# Fitting a nanobody to a SnoaL-like protein

How can a binder cover exposed tryptophan, isoleucine and proline side chains while satisfying the polar groups around them? That is the problem posed by this site, formed from helices and loops of a SnoaL-like domain-containing protein from Actinomycetes. Every structure and outcome here is a model's prediction, not an experimental result.

Target sequence: MDERGARAIVEEMLRRQQAGDDTFLDELVAVDMVNHAAGPQGRSGLAWILRTIDHDLGPVTLGQHHLIGNGDTVAQHLTLHGTHRESTMPLLADVPPSGRPTSWTFIHIWRVADEIIVEHWACRDDMGLLEQVRG

Starting nanobody: QVQLVETGGGLVQAGGSLRLSCAASGNISRIKSMGWFRQAPGKQRELVAAIATVGITFYADSVKGRFTISRDNTKGSVYLQMNSLKPEDTAVYYCAAATDAYLTPDTDYWGRGTQVTVSS

Predicted structure:
Amino acid sequence: MDERGARAIVEEMLRRQQAGDDTFLDELVAVDMVNHAAGPQGRSGLAWILRTIDHDLGPVTLGQHHLIGNGDTVAQHLTLHGTHRESTMPLLADVPPSGRPTSWTFIHIWRVADEIIVEHWACRDDMGLLEQVRG
Amino acid sequence: QVQLVETGGGLVQAGGSLRLSCAASGNISRIKSMGWFRQAPGKQRELVAAIATVGITFYADSVKGRFTISRDNTKGSVYLQMNSLKPEDTAVYYCAAATDAYLTPDTDYWGRGTQVTVSS
Repeated sequence: MDERGARAIVEEMLRRQQAGDDTFLDELVAVDMVNHAAGPQGRSGLAWILRTIDHDLGPVTLGQHHLIGNGDTVAQHLTLHGTHRESTMPLLADVPPSGRPTSWTFIHIWRVADEIIVEHWACRDDMGLLEQVRG
Repeated sequence: QVQLVETGGGLVQAGGSLRLSCAASGNISRIKSMGWFRQAPGKQRELVAAIATVGITFYADSVKGRFTISRDNTKGSVYLQMNSLKPEDTAVYYCAAATDAYLTPDTDYWGRGTQVTVSS
């Protein structure tokens, strides 16, 4: 997969996410996607993470800052905006729901093979999120 | 400390149904999710279904549409209704609980397990 093809897949995933179209999971993510970041594995694991984030911080909006490709690998720099309504994800489990607006910035790294996302890494500004909700 | 006790396992014909129950006791106030793993002989333990205290559910692909997880928040009990059972569902089923939304194989609290055997 060349850089243009890999970037196009990640851009399409983002467009579907922003539109509330969860078909991206079945169509763009491998059943056995390897997740190197915190959380469960596979397509089902990614779906579970996204639903949990939406429940704790939703409704969410995504603002992409950079999308940088190299071969089959894409770095995606984005901020998730939301409201701290619940506290079930591991990072927030000991923090009472605050009701505060949140901005949570990530760099995801995605690997794409045959137009399908097969691997995921992430760096997350977890301390920034915690500072916003702990007051 | 949290204690988990499973009931409801047994022998059933293919196409049949079973309902598993898991009772949680002890200091359950920190539990954010509960659910079921299963392990067949020679296989790794796999997550079957999970339910968070806030109602979010998860199902493994192999059981979607056939199994339903539910909970009774007032009793700390979790149930797994297993319909249309197949021989490949034969396993020891373990109740598990976690202090966050995700059940994983390294989760802290486990029941002793209950055998489910589906004959052809």

Residues are numbered sequentially along each chain, not by an antibody convention. Each step mutates the incumbent, the best nanobody so far, and only an improvement replaces it.

## D100N

Would D100N leave the nanobody binding any differently from the starting design? Yes, it is predicted to bind more strongly, and N100 is carried forward. This CDR3 position rests against the target's P90 before and after. Asparagine keeps aspartate's shape without its charge, which probably makes it cheaper to shield from water beside a nonpolar ring.

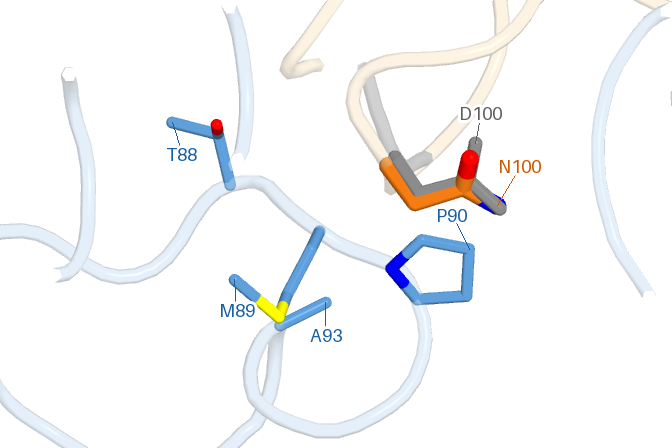
D100N near the target's T88, M89, P90 and A93, with the old side chain gray, the new one orange and target residues blue. Dashes in these pictures mark polar contacts in a single prediction; a bond that most other predictions lack is treated as absent in the text.

## K32R/T57P/F58T

Is binding gained or reduced with K32R/T57P/F58T? Sharply reduced in the prediction, with no reliable pose. In the incumbent, K32 in CDR1 grazes the target's S87 and A93. In CDR2, T57 makes a backbone hydrogen bond to the target's R51, and F58 covers its S44 and W48. Proline constrains the backbone and threonine cannot replace an aromatic face, but no single mutation can be blamed.

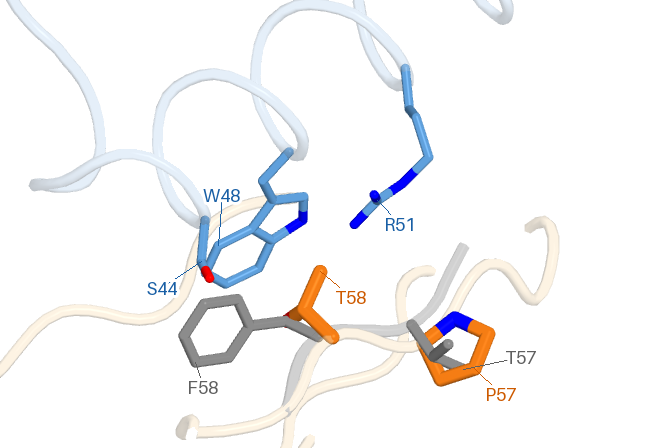
F58T and T57P, laid onto the earlier pose, near the target's S44, W48 and R51.

## Y102P

What is the call on Y102P: keep, cut or indifferent? Cut; predicted binding worsens greatly, and no pose can be trusted. Y102 in CDR3 lies against the target's P40, W48, I49, T52 and P90. Proline probably leaves that largely nonpolar patch unfilled, and may also distort the loop.

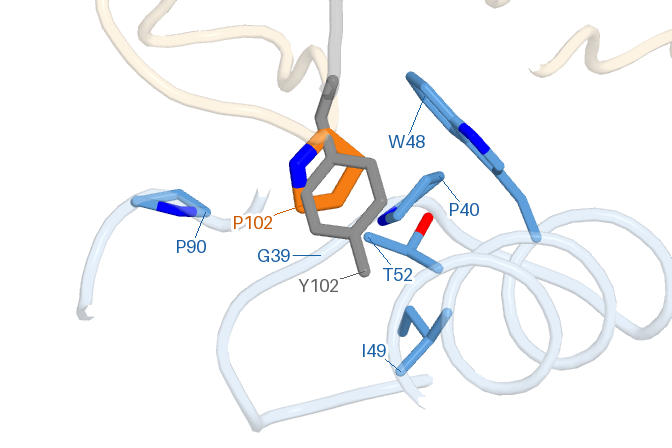
Y102P near the target's P40, W48, I49, T52 and P90.

## N100G/A101P/L103D

Would N100G/A101P/L103D change binding? Yes, it is predicted to be far weaker, with no dependable pose. In the incumbent's CDR3, N100 meets the target's P90, A101 pairs its backbone with that of T88, and L103 brushes W48. Glycine removes a side chain, proline removes a backbone NH and aspartate adds charge. Any of these could contribute.

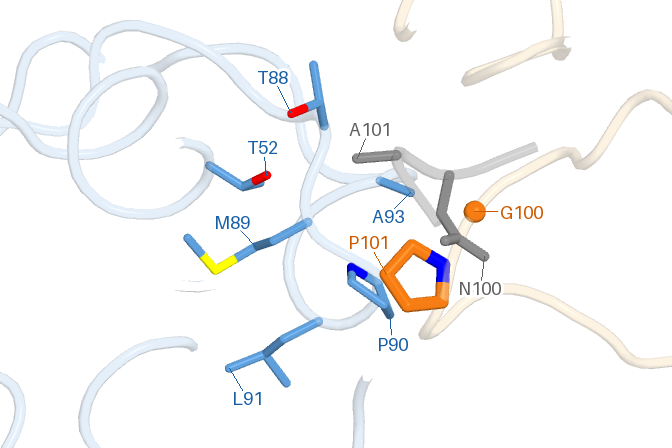
A101P and N100G, laid onto the earlier pose, near the target's T88, M89 and P90.

## N100K

Does N100K gain or lose binding? It loses a great deal in the model, which cannot place the nanobody with confidence. Where asparagine sits against the target's P90, lysine brings length and a positive charge, both plausibly awkward beside a nonpolar ring.

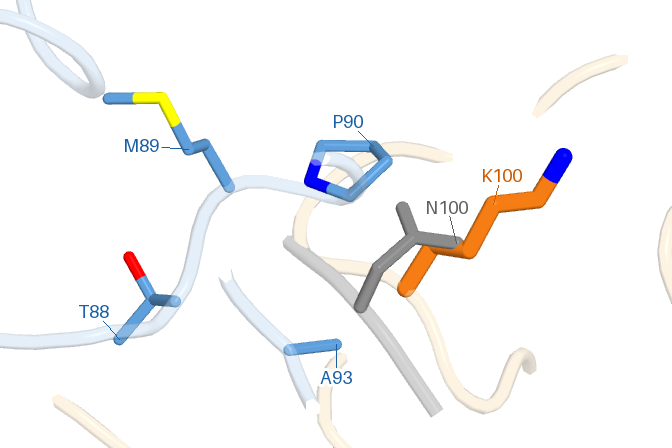
N100K near the target's T88, M89, P90 and A93.

## N100F

Keep, cut or indifferent on N100F? Cut; computed binding is much worse. Phenylalanine still touches the target's P90, so the contacts alone do not explain the drop. Being neutral is evidently not enough, and the ring may be too bulky or too nonpolar here.

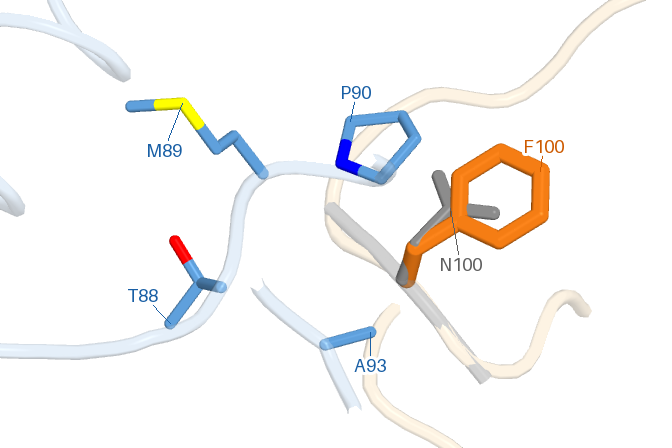
N100F near the target's T88, M89, P90 and A93.

## A52S

Would A52S bind any differently from the incumbent? Yes, more strongly by prediction, and S52 joins N100. Neither residue at this CDR2 position touches the target steadily, but the nanobody's nearby V54 gains contact with the target's E86. The hydroxyl may act indirectly by settling the loop.

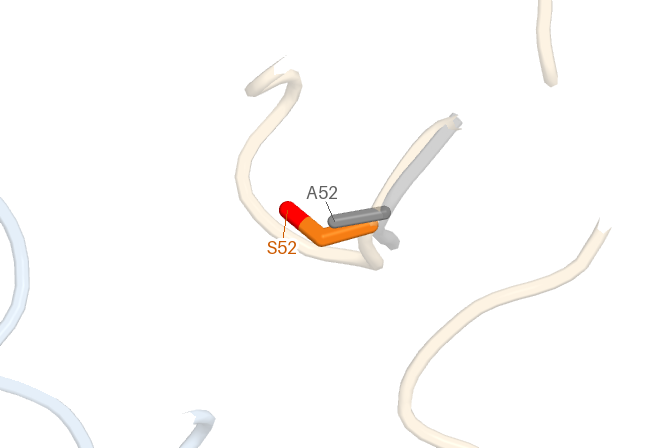
A52S, with no target residue close enough to draw.

## R30I

Is binding gained or reduced with R30I? Reduced, according to the model. R30 in CDR1 forms a salt bridge with the target's D94, whereas isoleucine makes no lasting contact. Losing the charge pair is the likely cost.

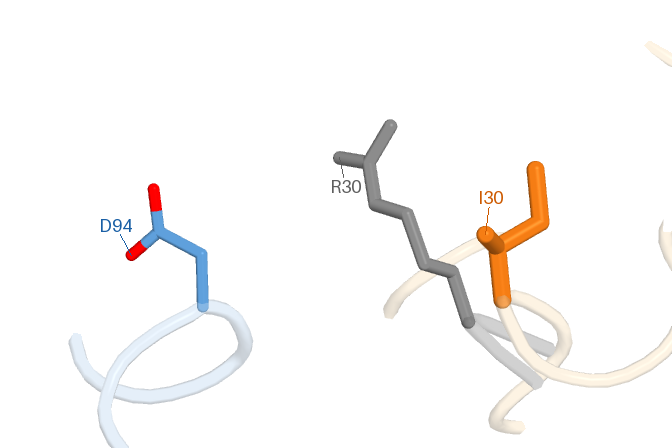
R30I near the target's D94.

## N100H

How should N100H be called: keep, cut or indifferent? Indifferent; predicted binding is about flat, so N100 stays. Histidine preserves the contact with the target's P90. Like asparagine, it is polar and usually uncharged, which may be what sets both apart from aspartate, lysine and phenylalanine.

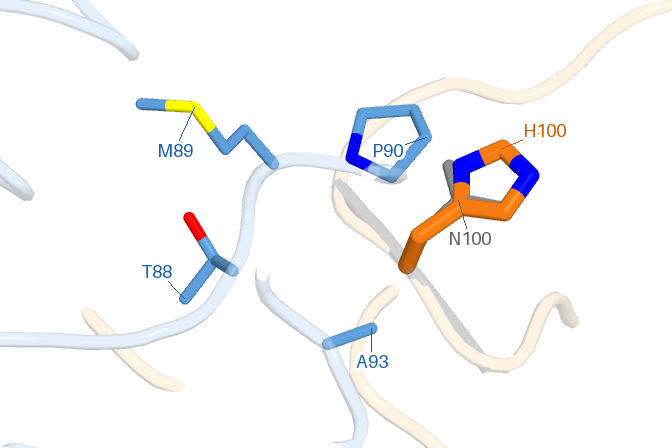
N100H near the target's T88, M89, P90 and A93.

## L103E

Would L103E alter binding? Yes, it is expected to be much weaker, and the pose becomes uncertain. L103 in CDR3 only skims the target's W48, too little contact to explain so large a loss. Leucine may support the loop's shape, or a negative charge may be costly beside the nonpolar patch.

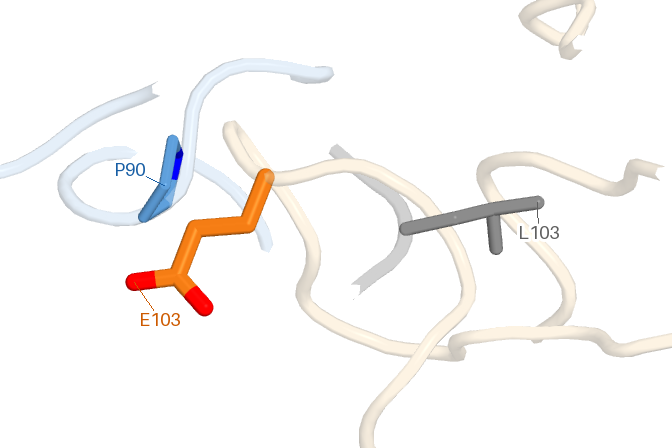
L103E, laid onto the earlier pose, near the target's P90.

## F58Y/Y102F/T104S

Is binding gained or reduced with F58Y/Y102F/T104S? Gained in the prediction, and all three mutations enter the incumbent. The contacts do not show why. Position 58 still covers the target's S44 and W48, position 102 keeps the same partners, and position 104 in CDR3 still has no steady contact. A hydroxyl may suit the polar edge by S44 better than the nonpolar patch around I49, but the credit cannot be divided.

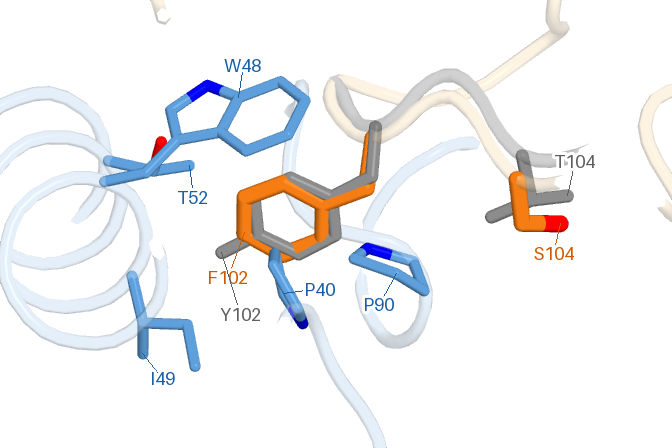
Y102F and T104S, shown with the target's P40, W48, I49, T52 and P90.

## P105E

Keep, cut or indifferent on P105E? Indifferent; modelled binding hardly moves, and P105 remains. Neither residue at this CDR3 position engages the target steadily, which probably explains why the added charge is tolerated.

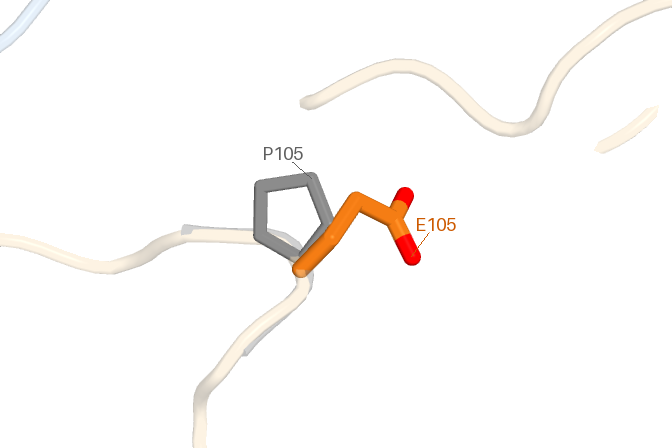
P105E, with no target residue close enough to draw.

## R30D/I56L/T57Y

Would R30D/I56L/T57Y bind differently from the incumbent? Yes, far more weakly by prediction. R30D swaps the salt bridge to the target's D94 for a like charge. In CDR2, L56 keeps isoleucine's contacts with the target's R51 and H55 and adds W48, while Y57 loses the backbone hydrogen bond to R51 and only grazes W48 and R51.

Elsewhere, the nanobody's A101 gains a backbone hydrogen bond to W48 and its F102 reaches G39, but its framework L47 leaves W48 and its V54 leaves E86 and T88. R30I suggests that losing arginine accounts for some of the harm, though the shares are unknown.

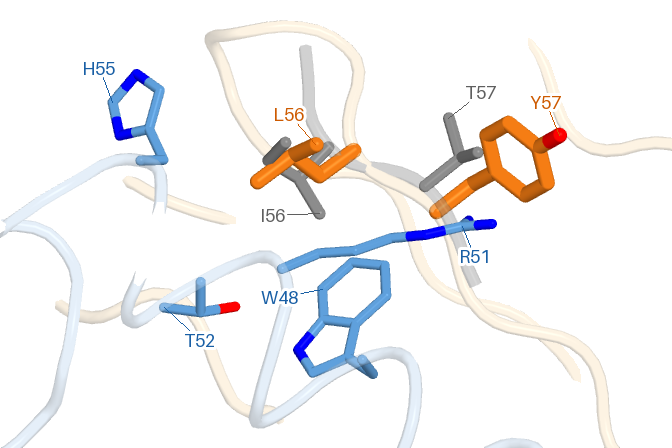
I56L and T57Y near the target's W48, R51, T52 and H55.

## S33A/Y58F/F102Y

Does S33A/Y58F/F102Y gain or lose binding? It loses heavily in the model. Both aromatic positions revert to their starting residues with the same target partners, and position 33 in CDR1 has no steady contact either way. The result fits a preference for Y58 with F102, but S33A could also matter, perhaps through loop structure.

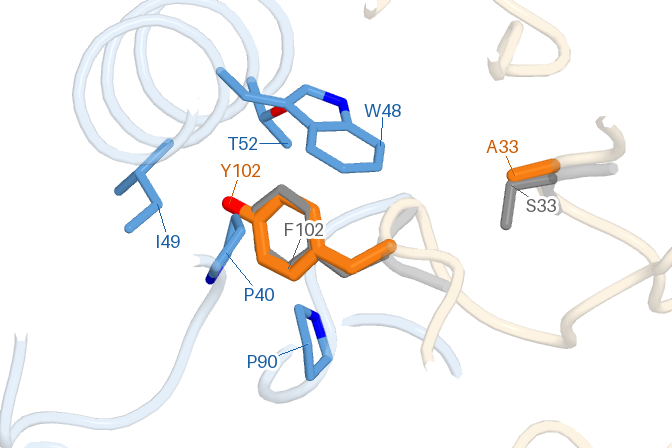
F102Y and S33A, shown with the target's P40, W48, I49, T52 and P90.

## A101L

What is the call on A101L: keep, cut or indifferent? Cut; predicted binding falls steeply, leaving no credible pose. A101 sits against the target's T88, close enough for their backbones to hydrogen-bond. Leucine is probably too large for that approach.

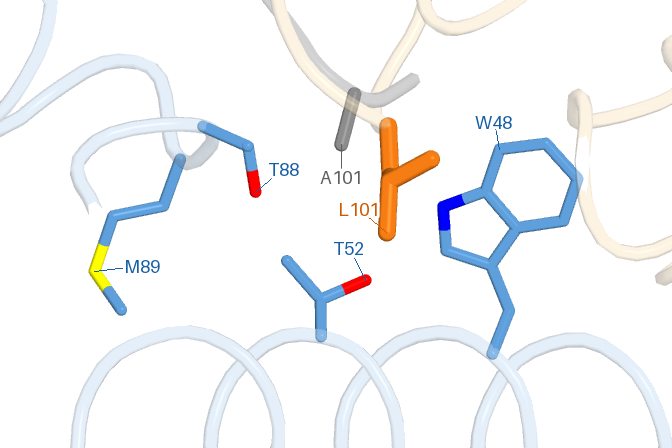
A101L near the target's W48, T52, T88 and M89.

## A101S

Would A101S make any difference to binding? Yes, it is predicted to be weaker. Serine keeps the backbone pairing with the target's T88 and adds hydrogen bonds to that residue, while the nanobody's V54 loses the target's E86. The new bonds may not repay the cost of stripping water from a hydroxyl in a tight space.

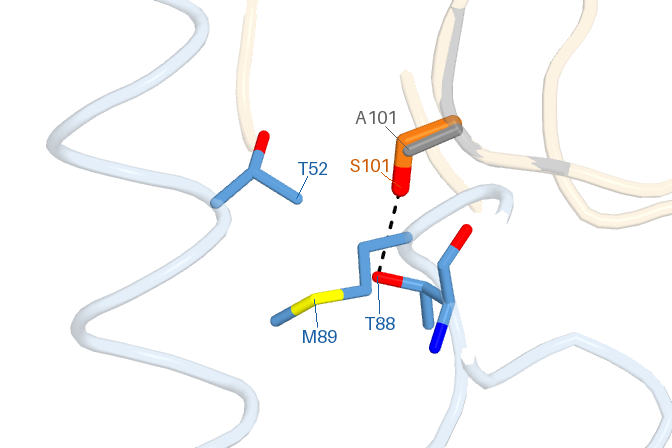
A101S near the target's T52, T88 and M89.

## K32Q/V54H/T99L

Is binding gained or reduced with K32Q/V54H/T99L? Greatly reduced in the prediction, with no convincing pose. In the incumbent, K32 hydrogen-bonds to the backbone of the target's S87, V54 nestles against H55, E86 and T88, and T99 in CDR3 brushes A93. Glutamine is shorter and uncharged, and the other two substitutions add bulk. Their effects cannot be separated.

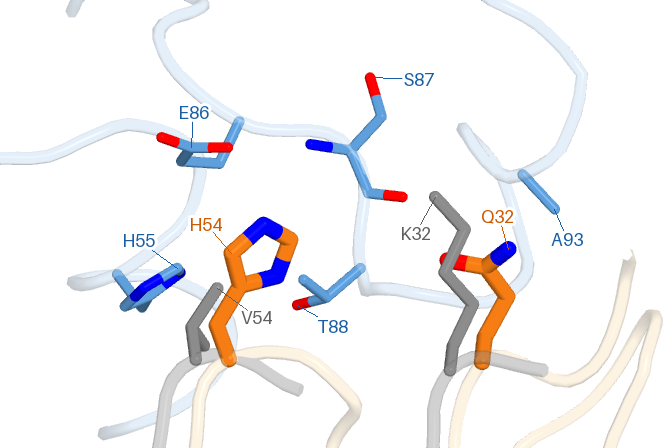
V54H and K32Q near the target's H55, E86, S87, T88 and A93.

## What this target wants

The best design carries A52S/F58Y/D100N/Y102F/T104S and is predicted to bind far better than the start, with a confidently modelled interface.

Final nanobody: QVQLVETGGGLVQAGGSLRLSCAASGNISRIKSMGWFRQAPGKQRELVAAISTVGITYYADSVKGRFTISRDNTKGSVYLQMNSLKPEDTAVYYCAAATNAFLSPDTDYWGRGTQVTVSS

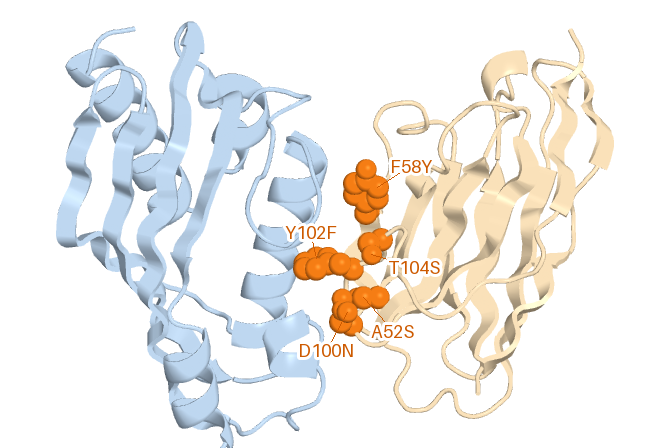
The whole final complex, with the target pale blue, the nanobody pale orange and side chains that differ from the start as orange spheres.

The predictions favor aromatic cover around the target's W48. The nanobody's F102 fills the patch made by P40, W48, I49, T52 and P90, while its Y58, L47 and A50 also meet W48. In CDR3, they favor a neutral polar residue at 100, alanine at 101 for close pairing with the target's T88, and leucine retained at 103.

Around this core, they favor a positive R30 opposite the target's D94 and serine at 52. The best model also uses the nanobody's V54 and I56 for packing, and hydrogen bonds from K32 to the target's S87, T57 to R51, and framework D61 and K64 to S44, though none of these is tested alone.

The predictions disfavor charge or phenylalanine at 100, leucine or serine at 101, proline at 102, glutamate at 103 and loss of arginine at 30.